# Redesigning a small helical binder for a Thermus cupin protein

The target is a cupin domain-containing protein from Thermus. Cupins are a large superfamily named for their small barrel fold.

Target sequence: MAAGDFSFQPQYGKLVSYDKERFNAIPLGEGAHLKALLTAFLPGQFIPLHTPGVDLALLVLRGRGWLVVEEREIELAPGSVALVPKGTRRGIRATTKMVLFQVVAPPPKEADHAEVQRKLTKGVF

The binder is a 64-residue minibinder, mostly helical, with a short loop at its C-terminal end.

Starting binder: SDFEKIMRELERKAEKLPPEERQEAEQAIREFRRKFAAQGDEMSDEAYAFSASIFEKFGGYANI

This is the structural model for those sequences.
Amino acid sequence: MAAGDFSFQPQYGKLVSYDKERFNAIPLGEGAHLKALLTAFLPGQFIPLHTPGVDLALLVLRGRGWLVVEEREIELAPGSVALVPKGTRRGIRATTKMVLFQVVAPPPKEADHAEVQRKLTKGVF
Amino acid sequence: SDFEKIMRELERKAEKLPPEERQEAEQAIREFRRKFAAQGDEMSDEAYAFSASIFEKFGGYANI
């Protein structure tokens, strides 16, 4: 998506798909200051605990699960919203099939690629 | 091994890509194999990061 363009999806459900090995991140678009995506989970799938350098805002569109922030576990349900500042240890775990709308700001440039990839590969939250 | 597991996942995702992106993804996957296949279960951080960049570019990986 080039700067200055916009993206529009009249029915987010049309974009939803699942990956049987790990959660599925579905890009919606990226601006100069943020990136938007859907994340789709089968039951038991997760985004591992990590400490990203980006702010996260989320809205639960479907399903249920848990948001882990530092040492707290917070139940997610349809309609739940949260803002987790950058530098905060966090993870997300699905109990049911779950779909989130997520915005990260700024767009990620220094991801914890090695740690998150290692955890996902090993099945470690 | 972690390498073999990651290779299976990358190949599976690449097969679902549109033809143009699939060709680019397959080239990146071949480079990953060339550079890191010998590591097996003892993958370096560099190897994990390399594979993650492929997922990010072609598989919708997000740093969340």
């Amino acid at each position: 998506m080039a700067a200055g363009d916009f993206s529009f999806q009249p029915q987010y459900g049309k974009l939803v798909s699942y990956d049987k090995e790990r959660f599925n991140a579905i890009p919606l678009g990226e601006g100069a200051h943020l990136k938007a995506l859907l994340t789709a989970f089968l039951p038991g799938q997760f985004i591992p605990l990590h400490t990203p350098g980006v702010d996260l805002a989320l809205l639960v569109l479907r399903g249920r699960g848990w948001l882990v922030v530092e040492e707290r576990e917070i139940e997610l349900a349809p309609g739940s919203v949260a803002l987790v500042p950058k530098g905060t240890r966090r993870g997300i775990r699905a109990t049911t099939k779950m779909v989130l709308f997520q915005v990260v700001a700024p767009p990620p440039k220094e991801a914890d690629h090695a740690e998150v990839q290692r955890k996902l590969t090993k099945g470690v939250f | 091994s972690d390498f073999e597991k990651i290779m299976r996942e990358l190949e599976r995702k690449a097969e679902k890509l549109p033809p143009e992106e699939r060709q680019e993804a397959e080239q990146a996957i071949r480079e990953f194999r060339r550079k890191f296949a010998a590591q097996g279960d003892e993958m370096s951080d560099e190897a994990y990061a390399f594979s993650a960049s492929i997922f990010e570019k072609f598989g919708g990986y997000a740093n969340i």

The site has three parts. One is a target helix running from about E110 to K122. The second is a loop containing D19, E21 and R22. The third is a patch of strands that includes L37, I47, R90 and Q102. The binder's helix 1 spans the loop and the far end of the target helix, its helix 3 lies along A114, Q117 and R118, and its C-terminal loop covers the strands.

Each step tries one substitution on the parent, the best design so far. If it scores above the parent it is carried forward; otherwise the parent stays. Both the structures and the verdicts are computed, and nothing here has been measured in a laboratory.

1. What does A52K do in the middle of the binder's helix 3? It scores far below the parent. A52 is a small residue packed against the target's H113 and Q117, and with lysine the model no longer places this part of the interface with confidence. A long, charged side chain probably has no comfortable place in a spot filled by alanine.

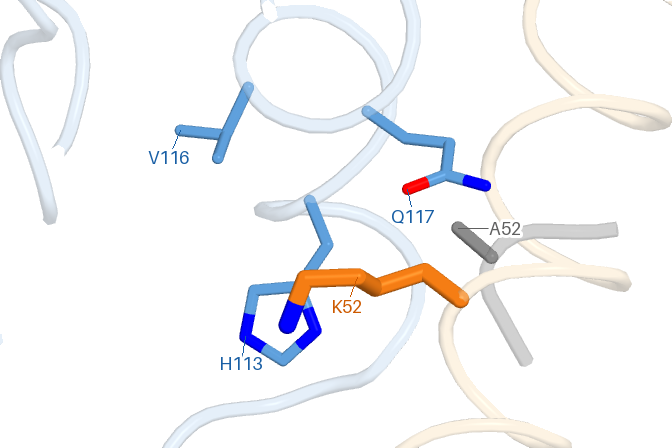
A52K, with the old side chain in gray, the new one in orange and the target's H113, V116 and Q117 in blue. In every panel, a dashed line is a polar contact in that particular model; the text goes by what most predictions agree on, which may be fewer bonds.

2. Near the start of helix 1, how does D2Q compare? It scores below the parent. D2 rests on the target's T121 and K122 and forms a salt bridge with K122. Q2 still touches both residues, but it is neutral, so the salt bridge is gone. Losing that charge pairing is the likely reason.

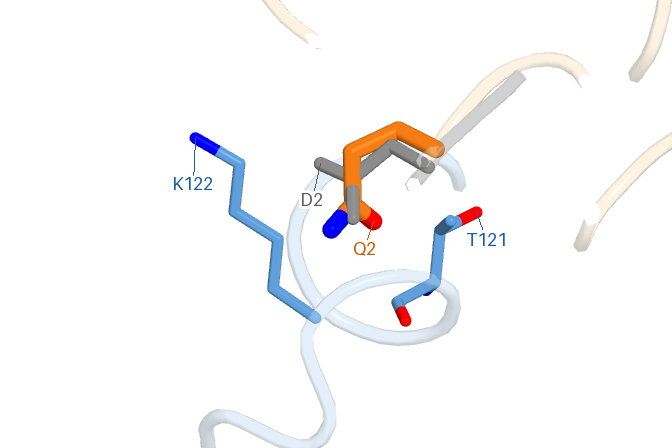
D2Q beside the target's T121 and K122.

3. And D2N, at the same position? This also scores below the parent. N2 keeps its contact with the target's T121 but loses K122 altogether, both the packing and the salt bridge. Asparagine is as neutral as glutamine, so the result fits the same inference: a negative charge suits the lysine here.

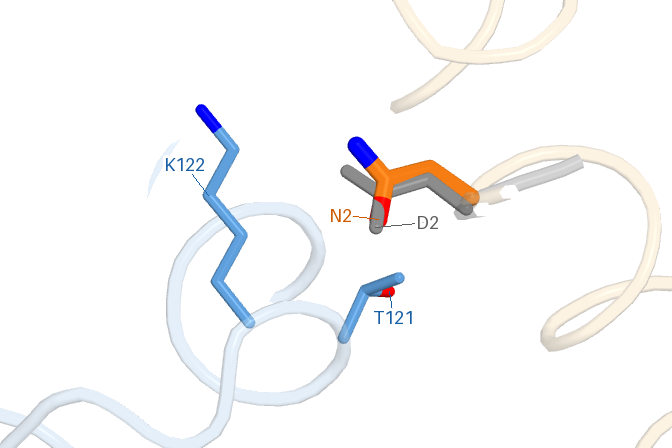
D2N beside the target's T121 and K122.

4. On helix 3, S51 hydrogen-bonds to the target's Q117. What follows from S51A? The design scores level with the parent. A51 has only a slight contact with Q117 and cannot replace the hydrogen bond, so that bond seems to contribute little to the predicted outcome.

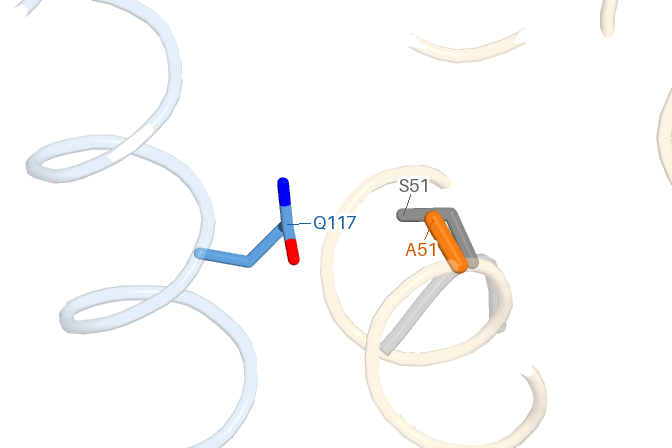
S51A beside the target's Q117.

5. Can the last residue of the binder carry an aromatic ring, as in I64Y? The result is level with the parent. I64 packs on the target's L37, I47 and Q102, while its backbone hydrogen-bonds to R90. Y64 keeps L37 and I47 and adds F23 and T39, but loses Q102 and the R90 bond. New contacts may simply offset lost ones.

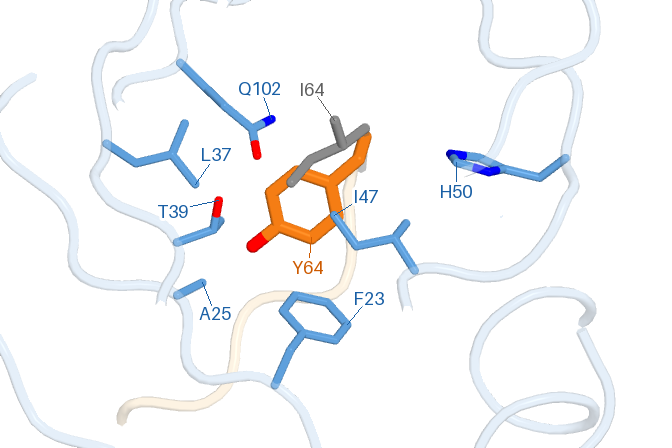
I64Y among the target's F23, A25, L37, T39, I47, H50 and Q102.

6. What if the charge is reversed on helix 1, with E9R? This scores above the parent and is carried forward. E9 pairs with the target's R22 but sits close to E21, which has the same charge. R9 forms salt bridges with both D19 and E21, at the price of sitting near R22. Two acidic partners for one basic neighbor is probably the better balance, even though K5 loses a hydrogen bond to the backbone of T121.

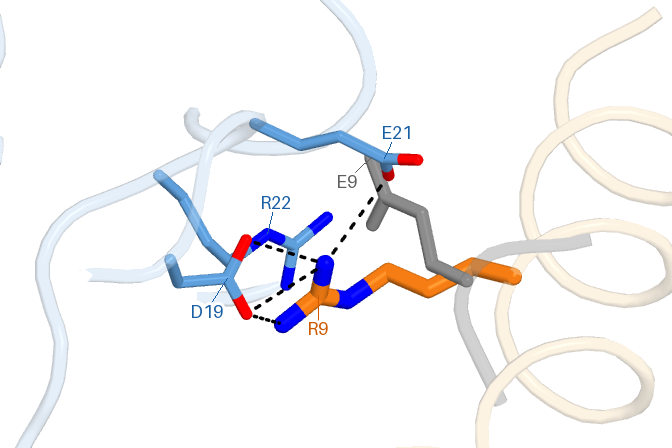
E9R beside the target's D19, E21 and R22.

7. Helix 3 again: how does A49P fare? It scores far below the parent. A49 has only a slight contact with the target's A114, and P49 actually packs on it. Around it, however, D45 and Y48 lose their packing on A114, and E56 loses a salt bridge with K35. Proline fits poorly inside a helix, so a disturbed helix 3 is the likely cause.

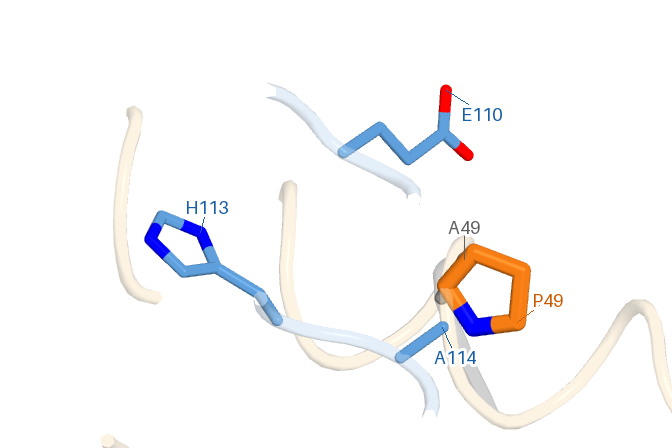
A49P beside the target's E110, H113 and A114.

8. In the C-terminal loop, what does removing a hydroxyl do, as in Y61F? The design scores above its parent, so F61 joins R9 in the new one. Y61 only brushes the target's A25, H113, V116, Q117 and L120, whereas F61 packs firmly on the last four. With V116 and L120 close by, a ring without a polar group plausibly suits the surface better.

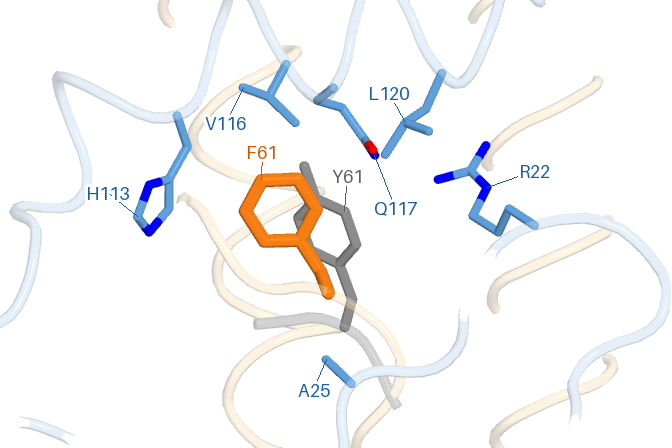
Y61F among the target's R22, A25, H113, V116, Q117 and L120.

9. Could S51H offer the target's Q117 a larger polar partner? It scores far below the parent. H51 loses the hydrogen bond to Q117 and only grazes Q117 and R22. Nearby, A52 lets go of Q117, and E56 loses its bonds to K35 and H113. Since alanine also gives up the serine's hydrogen bond and stays level, histidine's bulk is the likelier problem.

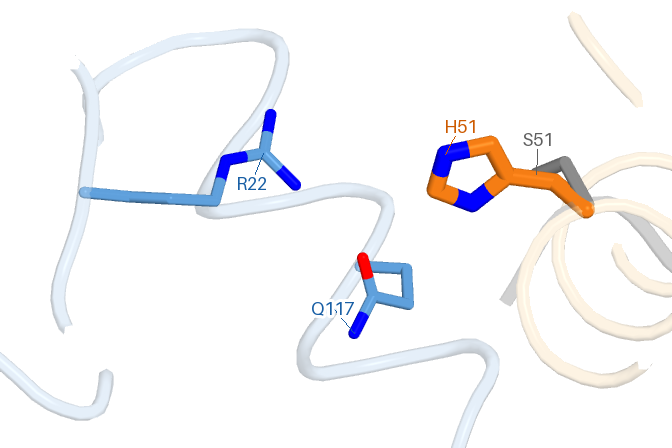
S51H beside the target's R22 and Q117.

10. At F50, on helix 3 near the target's E110, is lysine a better neighbor for an acid? F50K scores level with the parent. Both side chains make only slight contact with E110, and the opposite charges do not form a salt bridge in the model. A residue this marginal to the interface probably has little influence.

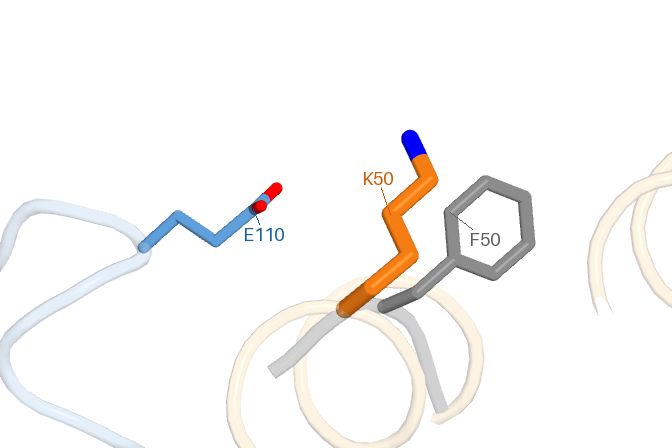
F50K beside the target's E110.

11. What does trimming one carbon from the last residue do, with I64V? It scores above the parent and is carried forward. The listed contacts are identical before and after: packing on the target's L37, I47, Q102 and V104, plus the backbone hydrogen bond to R90. They do not explain the gain.

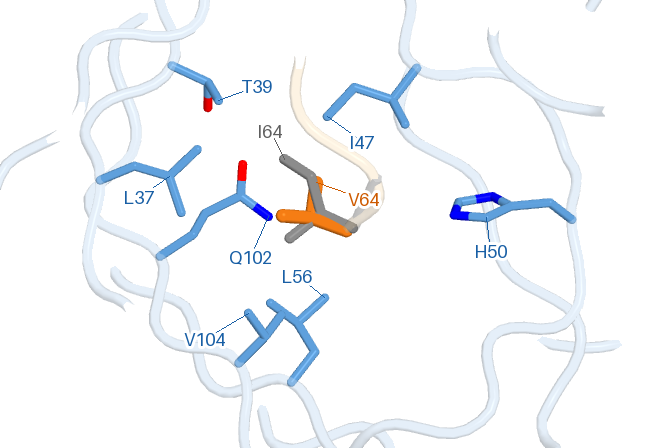
I64V among the target's L37, T39, I47, H50, L56, Q102 and V104.

12. Does a small polar group help at position 49, as in A49S? The outcome is level with the parent. A49 packs on the target's A114; S49 packs on E110 instead and hydrogen-bonds to the backbone of E110 and A114. Serine is nearly as small as alanine, which may be why the swap is tolerated, but the added bonds bring no predicted gain.

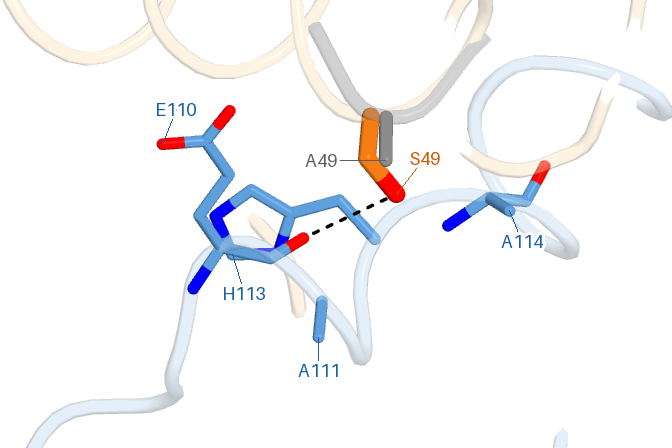
A49S beside the target's E110, A111, H113 and A114.

13. On helix 1, K13 has no steady contact with the target in the current parent. Does K13R change that? The contacts change, yet the design scores level with the parent. R13 forms a salt bridge with the target's D19 and a hydrogen bond to N24. Why these add nothing is not clear from the contacts.

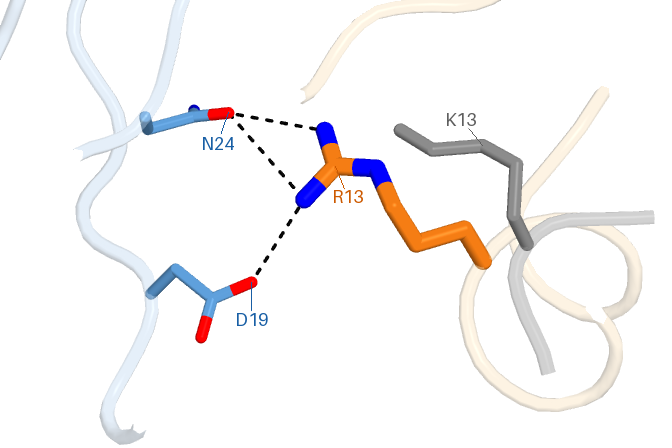
K13R beside the target's D19 and N24.

14. What about Q27A, on helix 2? It scores level with the parent. Neither Q27 nor A27 has a steady contact with the target, so a neutral result is unsurprising for a residue outside the interface.

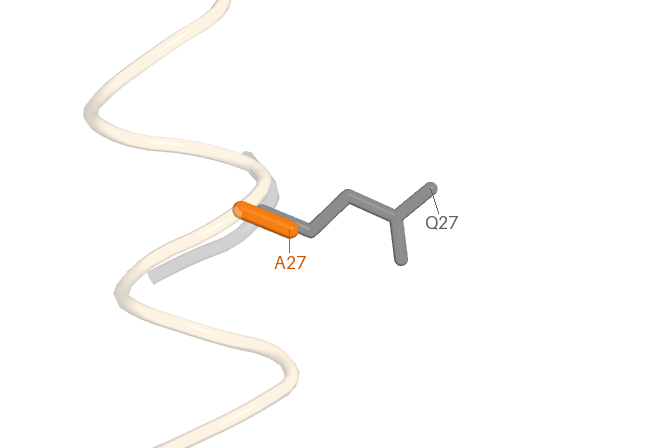
Q27A, with no target residue close enough to be drawn.

15. With valine now at the end of the chain, what does V64Y do? It scores far below the parent. Y64 packs on the target's F23 and L37 and its backbone bonds to both H50 and R90, but contact with I47, Q102 and V104 is gone. The large ring probably cannot settle where valine does. Tyrosine was level when it replaced isoleucine in an earlier parent, so its cost seems to depend on the rest of the design.

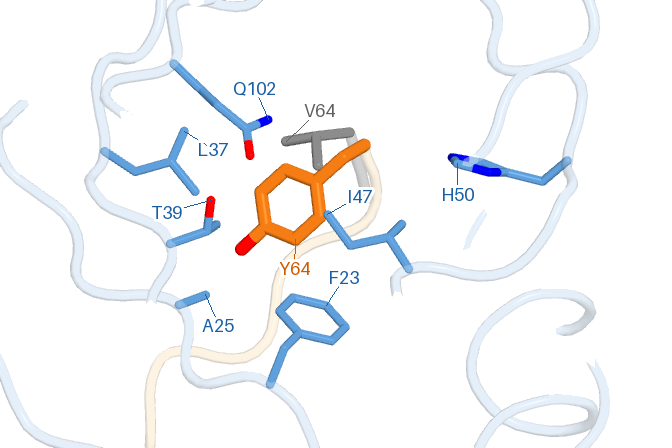
V64Y among the target's F23, A25, L37, T39, I47, H50 and Q102.

16. Next door in the loop, how does N63Y compare? It scores below the parent. N63 hydrogen-bonds to the target's H50 and H113 and to the backbone of D112. Y63 spreads over H50, P52, P108, D112, H113 and V116 but makes none of those bonds. Broader packing apparently does not repay the lost polar contacts.

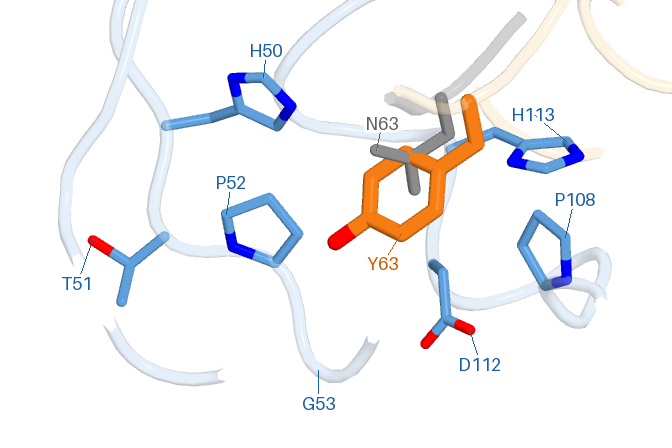
N63Y among the target's H50, T51, P52, G53, P108, D112 and H113.

17. Does a longer, flexible side chain suit the end of the chain, as in V64M? It scores below the parent. M64 keeps every contact V64 makes and adds the target's F23. Elsewhere, E56 stops packing on H113 and G60 loses a backbone bond with A25. The contacts at position 64 itself do not explain the drop.

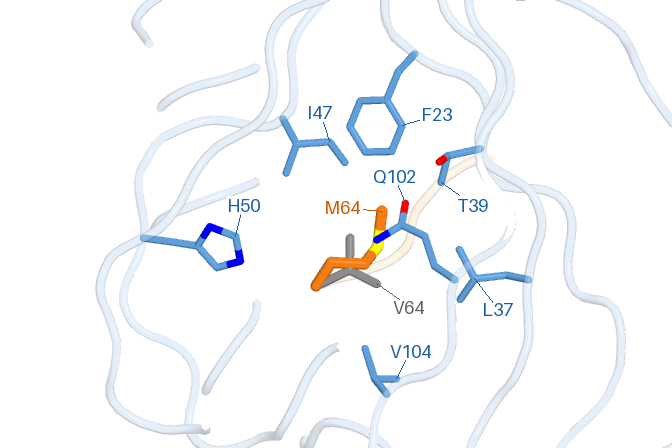
V64M among the target's F23, L37, T39, I47, H50, Q102 and V104.

The best design overall is therefore the start with E9R + Y61F + I64V, and it scores far above that start.

Final binder: SDFEKIMRRLERKAEKLPPEERQEAEQAIREFRRKFAAQGDEMSDEAYAFSASIFEKFGGFANV

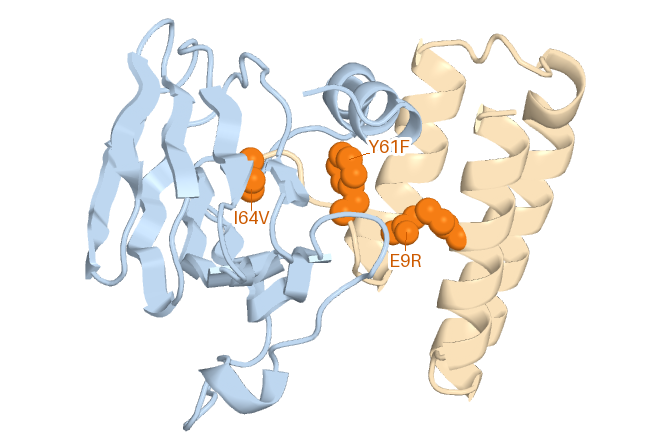
The whole final complex, with the target in pale blue, the binder in pale orange and the side chains that differ from the start as orange spheres.

What does this target want from a binder? Along helix 1, the predictions favor matching charges: an acid at position 2 facing the target's K122, and arginine at position 9 facing D19 and E21. An added salt bridge is no guarantee, though, as position 13 shows.

Along helix 3, small side chains are the safer choice. Position 49 accepts alanine or serine but not proline, position 51 accepts serine or alanine but not histidine, and lysine at position 52 is strongly disfavored. Y48 and E56 also touch the target here, but neither was varied.

In the C-terminal loop, the predictions favor phenylalanine at position 61, against H113, V116, Q117 and L120, and a polar asparagine rather than tyrosine at position 63. At position 64, valine is the best of the four residues tried, over L37, I47, Q102 and V104, though the contacts do not say why. Positions 27 and 50 appear to matter little, at least for the single change tried at each. All of this remains a set of predictions, and whether the final design binds is unknown.